A binder for the bacterial transcription elongation factor GreA faces a mixed chemical problem at this site. Much of the surface is made of loops, where acidic and basic side chains lie among aromatic rings, prolines and aliphatic groups. Covering the nonpolar parts means also approaching charges that are otherwise well served by water.

The target sequence is: MTQPNYLTPEGEAKLNAELQELKGPKREELSKRLRSAIQMGDLSENADYHKAKEDQGFLEGRIQELEAILRNAIIIQETKSSGVIFIGSHVTIQEDTFDPETYHLVGPTEADPRQGRISYESPIGRALMDKKVGDVAEAETPGGKIKFKILKIE

The starting design, a helical minibinder of 84 residues, is: MDEFERLDAEIQALKAEYYASDSRDEKIAIVKRLRVVLHRQLRVLNAEVKAAGDPGPGQREFLERRHRLFSESEREIMDMLLEL

A model of the two together, with the target as the first chain:
Amino acid sequence: MTQPNYLTPEGEAKLNAELQELKGPKREELSKRLRSAIQMGDLSENADYHKAKEDQGFLEGRIQELEAILRNAIIIQETKSSGVIFIGSHVTIQEDTFDPETYHLVGPTEADPRQGRISYESPIGRALMDKKVGDVAEAETPGGKIKFKILKIE
Amino acid sequence: MDEFERLDAEIQALKAEYYASDSRDEKIAIVKRLRVVLHRQLRVLNAEVKAAGDPGPGQREFLERRHRLFSESEREIMDMLLEL
Repeated sequence: MTQPNYLTPEGEAKLNAELQELKGPKREELSKRLRSAIQMGDLSENADYHKAKEDQGFLEGRIQELEAILRNAIIIQETKSSGVIFIGSHVTIQEDTFDPETYHLVGPTEADPRQGRISYESPIGRALMDKKVGDVAEAETPGGKIKFKILKIE
Repeated sequence: MDEFERLDAEIQALKAEYYASDSRDEKIAIVKRLRVVLHRQLRVLNAEVKAAGDPGPGQREFLERRHRLFSESEREIMDMLLEL
């Protein structure tokens, strides 16, 4: 049984835009590069041909990946202030007396911790799910157990 | 070198080891040590703030600078943990 891919509306739009760019302009550009390289002859020593073939492989692989993600996607409508953390929430947490940090809870394909996006499948993301303001969450991370307080949900 | 500065130097050295490593197991061990040192540094900073009470402008600026240094380290270490 295949698990659905949960995406924000913004995440879906971004992946769709990338998919259209790859299937349209990028694929056409590569087709032109390949045709040009083939017309030069002696493909075994043609660096442009070999680079173009390598790029084609990466392009088609990325297209297949994006199509699979989008085929199984469930779009999470973000609501303001639900009172409980769920996929799409912006959550402010505090460990100990450290400065609070705000994270956007997203799917694994959208995760980028340095941009403040954490996966709901990560240890910290799992610990945040279904919590409300005032709760203390505990995550089992590779770096050890972390306890944090939920200060705000947007 | 005072205790806050000593701990900051230890954090910087461990951060360098983290970025030089290409082993996940080594990185995990380094992050665990980084978190221990970071929590010690928090305790030192909290004690300094408490001891100052109502500091004058110069001491306030000094403590605010230390808080910024600490917060930068904390964010970087959390990013490491989230990437692991």

All structures and binding outcomes described here are computed predictions, and none has been measured in an experiment. Each trial makes one mutation in the parent, the best binder design up to that point.

Problem: What happens when binder His39, in helix 2, is mutated to Leu?

Solution: Computed binding goes down sharply. His39 hydrogen bonds to target Glu95 and Asp96 and rests against Asp96 and Phe98, whereas the Leu variant cannot be placed reliably on the target. Leucine has no side-chain hydrogen bond donor, which may matter in this parent, but there are no dependable new contacts to confirm it. His39 stays.

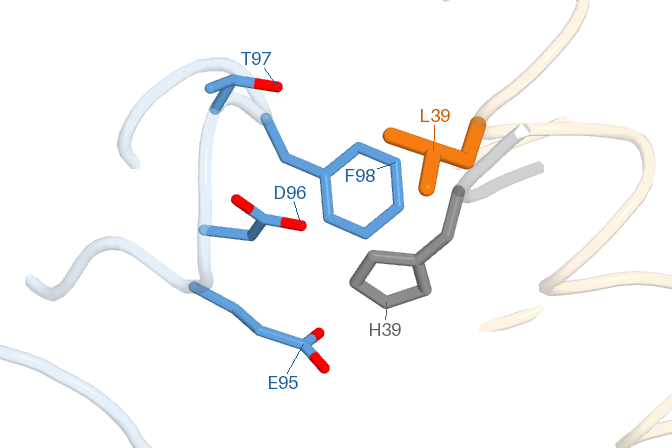
Binder His39 to Leu, with the old side chain in gray, the new one in orange, and target Glu95, Asp96, Thr97 and Phe98 in blue. In every panel, a dashed line is a polar contact in that particular model; only those that persist from model to model count as bonds in the text.

Problem: How does His39 to Trp fare at the same binder position?

Solution: It is a far poorer predicted binder than the parent, and is set aside. Again the arrangement of the complex is uncertain. Tryptophan has a ring and an NH group, but its size and geometry may keep it from reproducing the histidine's bonds to target Glu95 and Asp96.

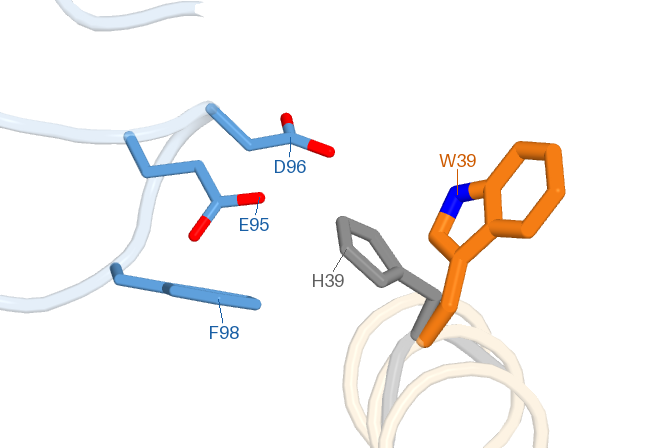
Binder His39 to Trp, with the variant laid onto the parent's pose beside target Glu95, Asp96 and Phe98.

Problem: What is the effect of Glu74 to His, in the binder's third helix?

Solution: Predicted binding is greatly improved. Glu74 lies against target Phe98, with its negative charge close to that of target Glu101. His74 keeps the Phe98 contact and also packs against Glu101. The likely benefit is that a mostly neutral, polar ring relieves the repulsion while still suiting acidic surroundings. This variant becomes the parent.

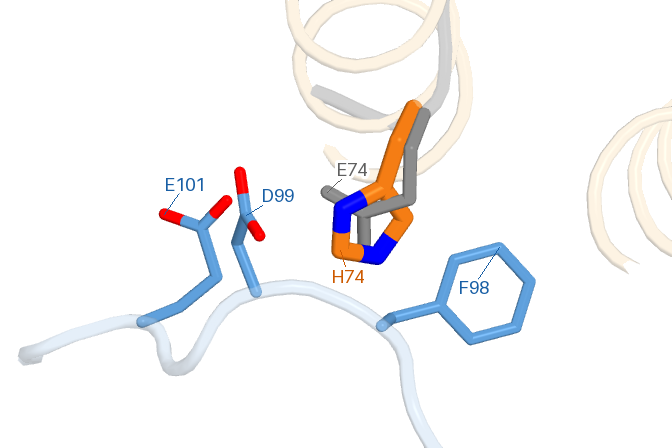
Binder Glu74 to His, shown with target Phe98, Asp99 and Glu101.

Problem: What follows from Ser71 to Arg, one turn back along that helix?

Solution: Predicted binding is essentially unchanged. The serine's hydrogen bond to target Asp99 becomes a salt bridge, while binder His74 loses its packing against target Glu101. These changes may offset each other, or an exposed ion pair may be worth little more than the bond it replaces. The parent keeps Ser71.

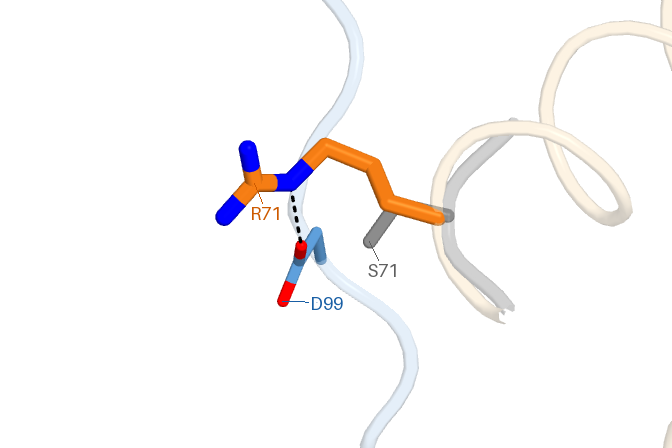
Binder Ser71 to Arg, beside target Asp99.

Problem: How does the binder respond to Asp79 to Ile, further along helix 3?

Solution: Computed binding goes up. Both side chains lie against target Arg114, and the aspartate makes no salt bridge with it. Isoleucine may be a better partner for the hydrocarbon stretch of the arginine, and cheaper to remove from water. The gain comes even though binder Leu81 loses contact with target Thr141 and Ile146. Ile79 joins His74 in the parent.

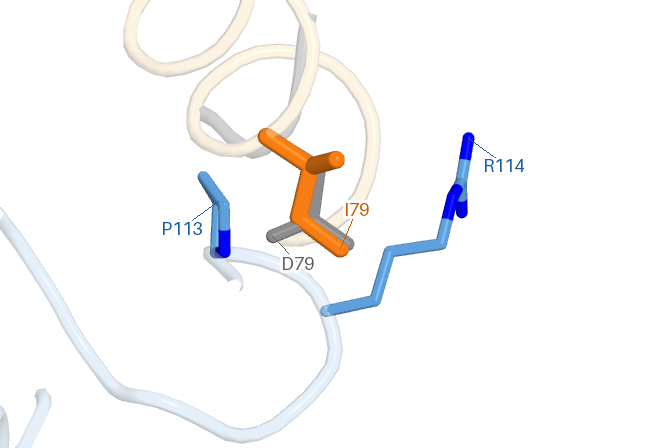
Binder Asp79 to Ile, with target Pro113 and Arg114.

Problem: What does the charge reversal Glu83 to Lys do, at the end of the binder's helix 3?

Solution: Computed binding stays about level. A salt bridge to target Arg114 is replaced by two positive charges close together, but Lys83 packs against target Pro113, and binder Leu81 regains target Thr141 and Ile146. The added packing may compensate, or the salt bridge may contribute little. Glu83 is retained.

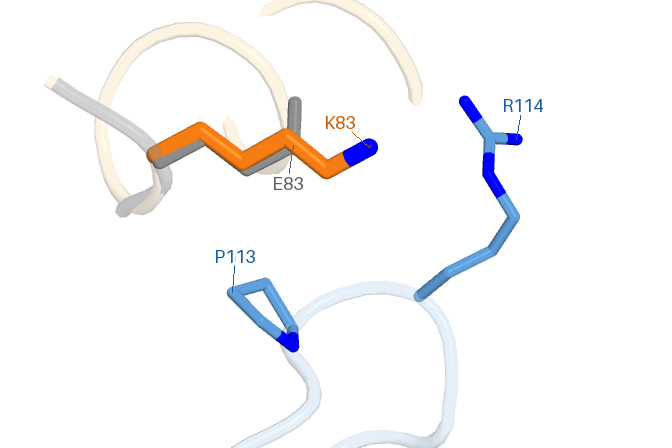
Binder Glu83 to Lys, near target Pro113 and Arg114.

Problem: How does binder His74 to Met compare with the parent?

Solution: It is predicted to weaken binding greatly. Methionine touches target Phe98 and Glu101, as histidine does, and reaches Asp99 too, so lost contacts do not explain the result. Plausibly a flexible, nonpolar chain shields those carboxylates from water without offering a hydrogen bond in return. Being uncharged is evidently not enough here, and His74 remains.

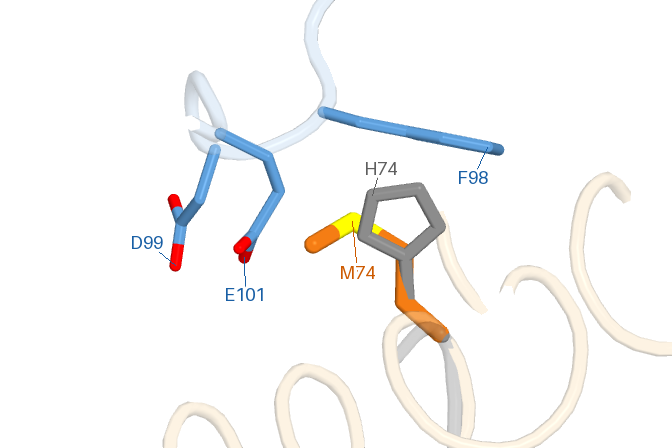
Binder His74 to Met, among target Phe98, Asp99 and Glu101.

Problem: What comes of Asn46 to Gly, in the binder's second helix?

Solution: Predicted binding is about the same. In this parent Asn46 hydrogen bonds to target Thr97. Glycine makes no lasting contact with the target, and binder Leu42 also loses its packing on Thr97. Contacts with this threonine therefore seem to count for little. The mutation is not carried forward.

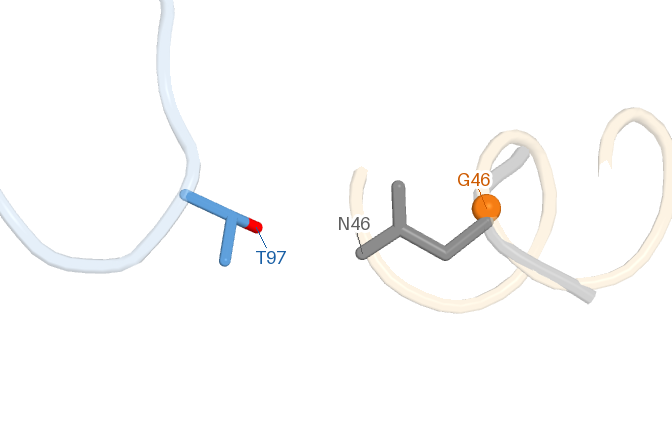
Binder Asn46 to Gly, next to target Thr97.

Problem: What is the result of Leu38 to Gln, also in binder helix 2?

Solution: The mutation is predicted to destabilize the complex. Leucine and glutamine both sit against target Phe98, so the contact survives but its chemistry changes. A polar amide probably gains less than a hydrocarbon from covering the aromatic ring, and gives up favorable contact with water to do so. Leu38 is kept.

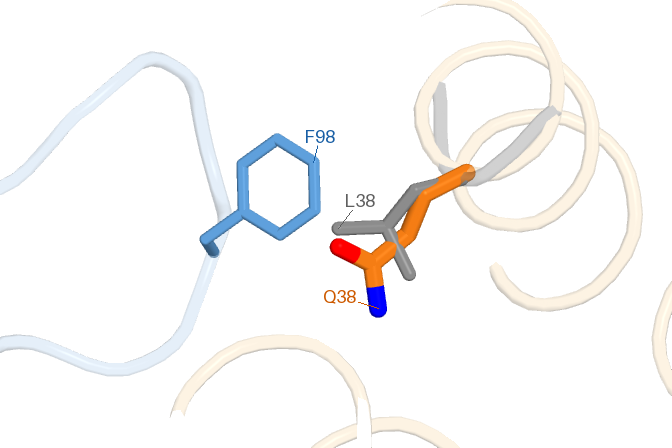
Binder Leu38 to Gln at target Phe98, with the parent laid onto the variant's pose.

Problem: What happens with Arg35 to Met, a turn earlier in the same binder helix?

Solution: Predicted binding is greatly reduced. Arg35 forms a salt bridge with target Glu95 and packs against Ile146. Methionine only grazes target Glu95, Gly143 and Ile146, and binder Leu81 loses its contact with Gly143. Both the missing charge and the looser fit could contribute, and the parent keeps its arginine.

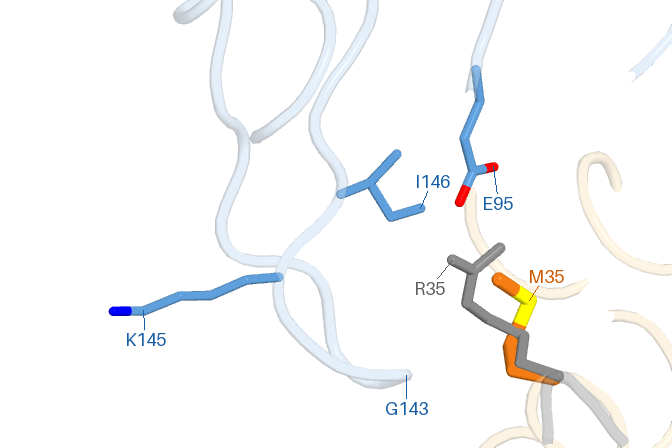
Binder Arg35 to Met, with target Glu95, Gly143, Lys145 and Ile146.

Problem: Where does binder Glu83 to Gln, an acid replaced by its amide, leave the design?

Solution: Computed binding hardly moves, so the parent stands. Gln83 gives up the salt bridge to target Arg114 and rests on Pro113. Binder Glu76 now pairs with Arg114, and binder Leu81 again meets target Thr141 and Ile146. As with lysine, the interface appears able to do without an acid at position 83.

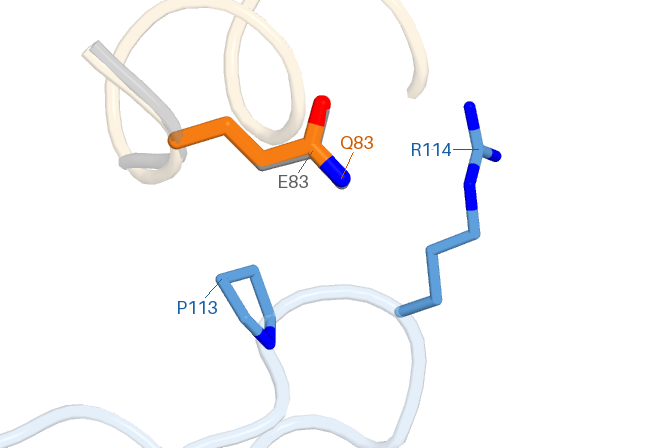
Binder Glu83 to Gln, beside target Pro113 and Arg114.

Problem: How does the binder fare with Arg35 to Trp in helix 2?

Solution: Computed binding goes down steeply. Tryptophan packs against both of the arginine's partners, target Glu95 and Ile146, but cannot form the salt bridge. Since neither methionine nor tryptophan substitutes for arginine, the charge pairing with Glu95 is probably what this position needs. Arg35 stays in place.

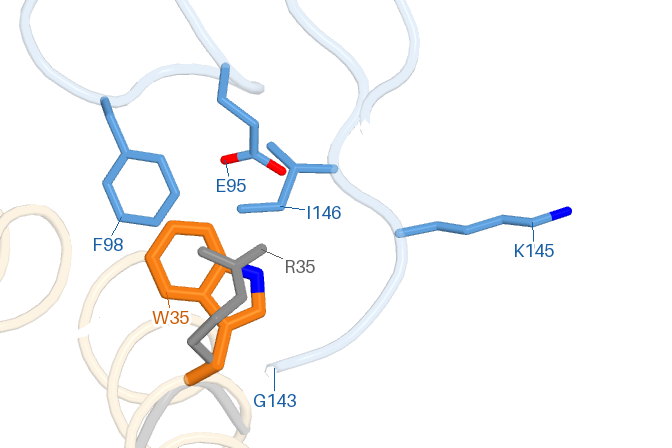
Binder Arg35 to Trp, with target Glu95, Phe98, Gly143, Lys145 and Ile146.

Problem: What does Arg60 to Lys do, early in the binder's third helix?

Solution: It leaves predicted binding practically unchanged. Neither side chain keeps up any contact with the target, and both are positive, so the interface presumably sees little difference. The parent is retained.

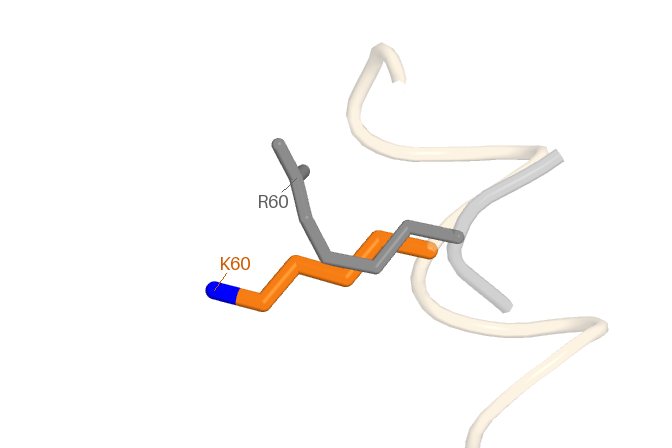
Binder Arg60 to Lys, with no target residue near enough to be drawn.

Problem: What is the effect of Phe70 to Thr, in the middle of binder helix 3?

Solution: The variant is a better predicted binder. Threonine touches target Phe98 just as phenylalanine does, while binder His74 gains a hydrogen bond to target Glu95 and binder Arg75 gains packing against target Glu101. The smaller side chain may let the helix settle more favorably against this acidic stretch. Thr70 enters the parent alongside His74 and Ile79.

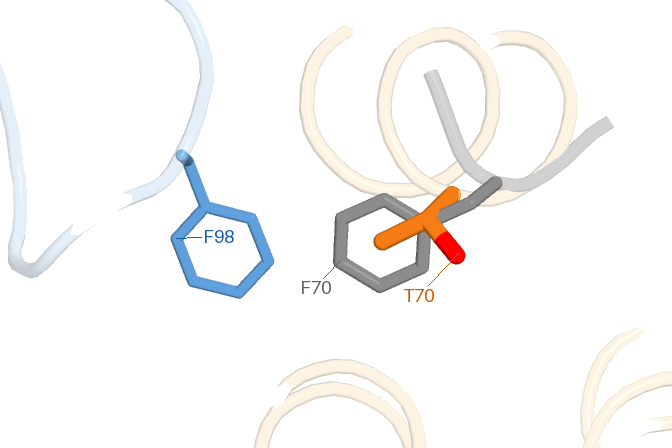
Binder Phe70 to Thr, next to target Phe98.

Problem: What follows from Leu84 to Phe, at the binder's C terminus?

Solution: Computed binding holds steady. Either residue lies against target Pro142, and binder Glu83 loses the packing on target Pro113 that it has in this parent. An aromatic ring seems to offer Pro142 little beyond what leucine provides, and Leu84 stays.

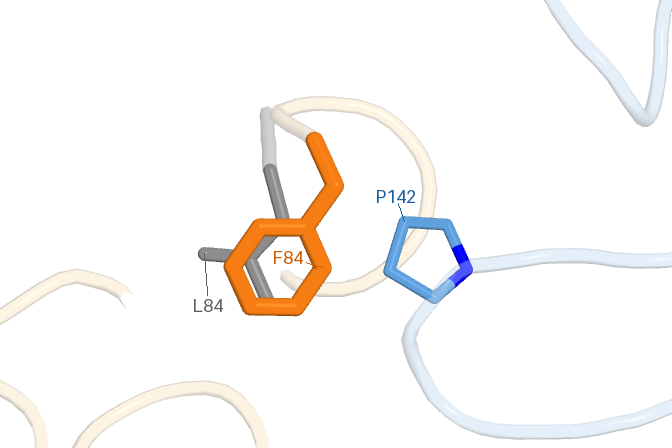
Binder Leu84 to Phe, beside target Pro142.

Problem: How does His39 to Ile, in binder helix 2, compare with the current parent?

Solution: Predicted binding is roughly unchanged. Here His39 hydrogen bonds to target Glu95 and packs against Phe98, while isoleucine merely brushes Phe98. The large losses with Leu and Trp occur in a different parent, where His39 also bonds to target Asp96 and position 74 is still glutamate. Binder His74 now supplies its own bond to Glu95, which may make His39 dispensable. Because both the parent and the substitute differ, that explanation is untested. His39 is kept.

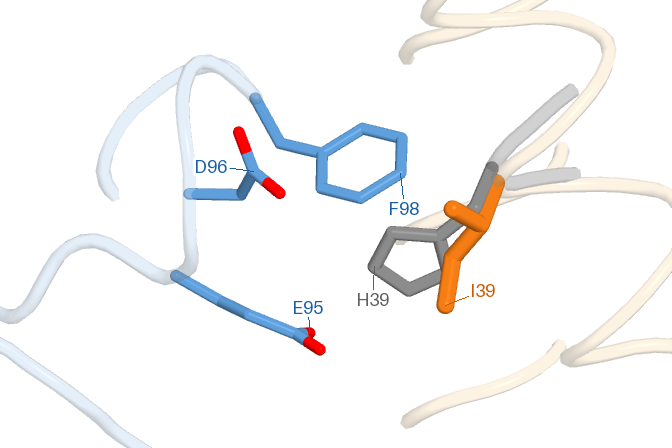
Binder His39 to Ile, with target Glu95, Asp96 and Phe98.

Problem: What does binder Glu83 to Lys do in the parent that carries Thr70?

Solution: Once more, computed binding is about the same. Both residues pack against target Pro113, and lysine puts a like charge near Arg114 in place of the salt bridge. This time no contacts are gained elsewhere, which supports the idea that the bridge itself is worth little. The parent is unaltered.

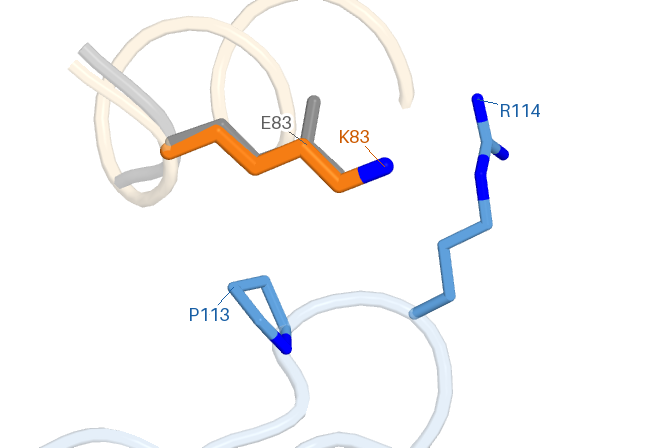
Binder Glu83 to Lys in the Thr70 parent, with target Pro113 and Arg114.

Problem: What comes of Tyr19 to Trp, in the binder's first helix?

Solution: There is no appreciable change in predicted binding. Tyr19 hydrogen bonds to target Arg114, whereas tryptophan makes only glancing contact with it. Water may readily replace this bond, as it may the salt bridge from binder Glu83. Tyr19 remains.

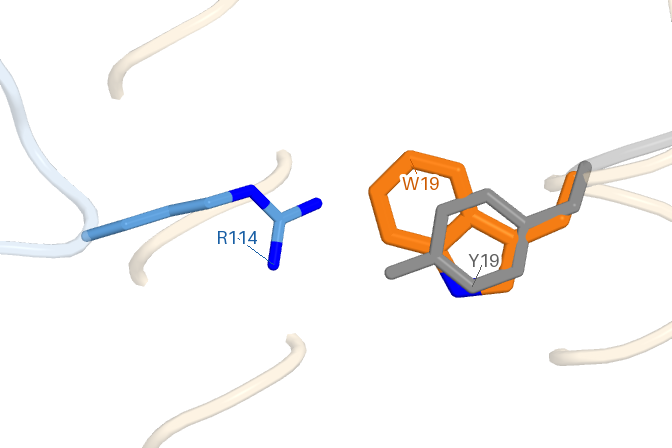
Binder Tyr19 to Trp, near target Arg114.

The best design overall combines Phe70 to Thr, Glu74 to His and Asp79 to Ile. It is a far better predicted binder than the starting design, and its interface is modelled with confidence.

Its sequence is: MDEFERLDAEIQALKAEYYASDSRDEKIAIVKRLRVVLHRQLRVLNAEVKAAGDPGPGQREFLERRHRLTSESHREIMIMLLEL

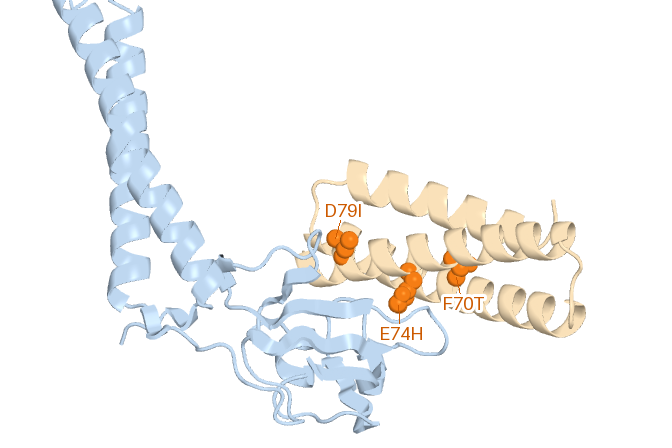
The whole final complex, with the target in pale blue, the binder in pale orange and the side chains that differ from the start as orange spheres.

The predictions favor a binder that covers target Phe98 while satisfying the acids around it, especially Glu95 and Glu101. On the binder, that means arginine at 35 to pair with Glu95, histidine at 74 to touch Phe98 and hydrogen bond to Glu95, and a nonpolar leucine at 38. Threonine is preferred to bulky phenylalanine at 70, and isoleucine to aspartate at 79, against target Pro113 and Arg114. Histidine is the safest choice at binder position 39, although isoleucine is tolerated in the final design.

The predictions disfavor glutamate or methionine at binder position 74, uncharged replacements at 35, a polar amide at 38 and, at least in the starting design, leucine or tryptophan at 39. Binder positions 19, 46, 60, 71, 83 and 84 accept the substitutions tried with little computed effect. At this site, predicted binding depends more on the chemical match around target Glu95 and Phe98 than on adding a contact or salt bridge wherever one will fit.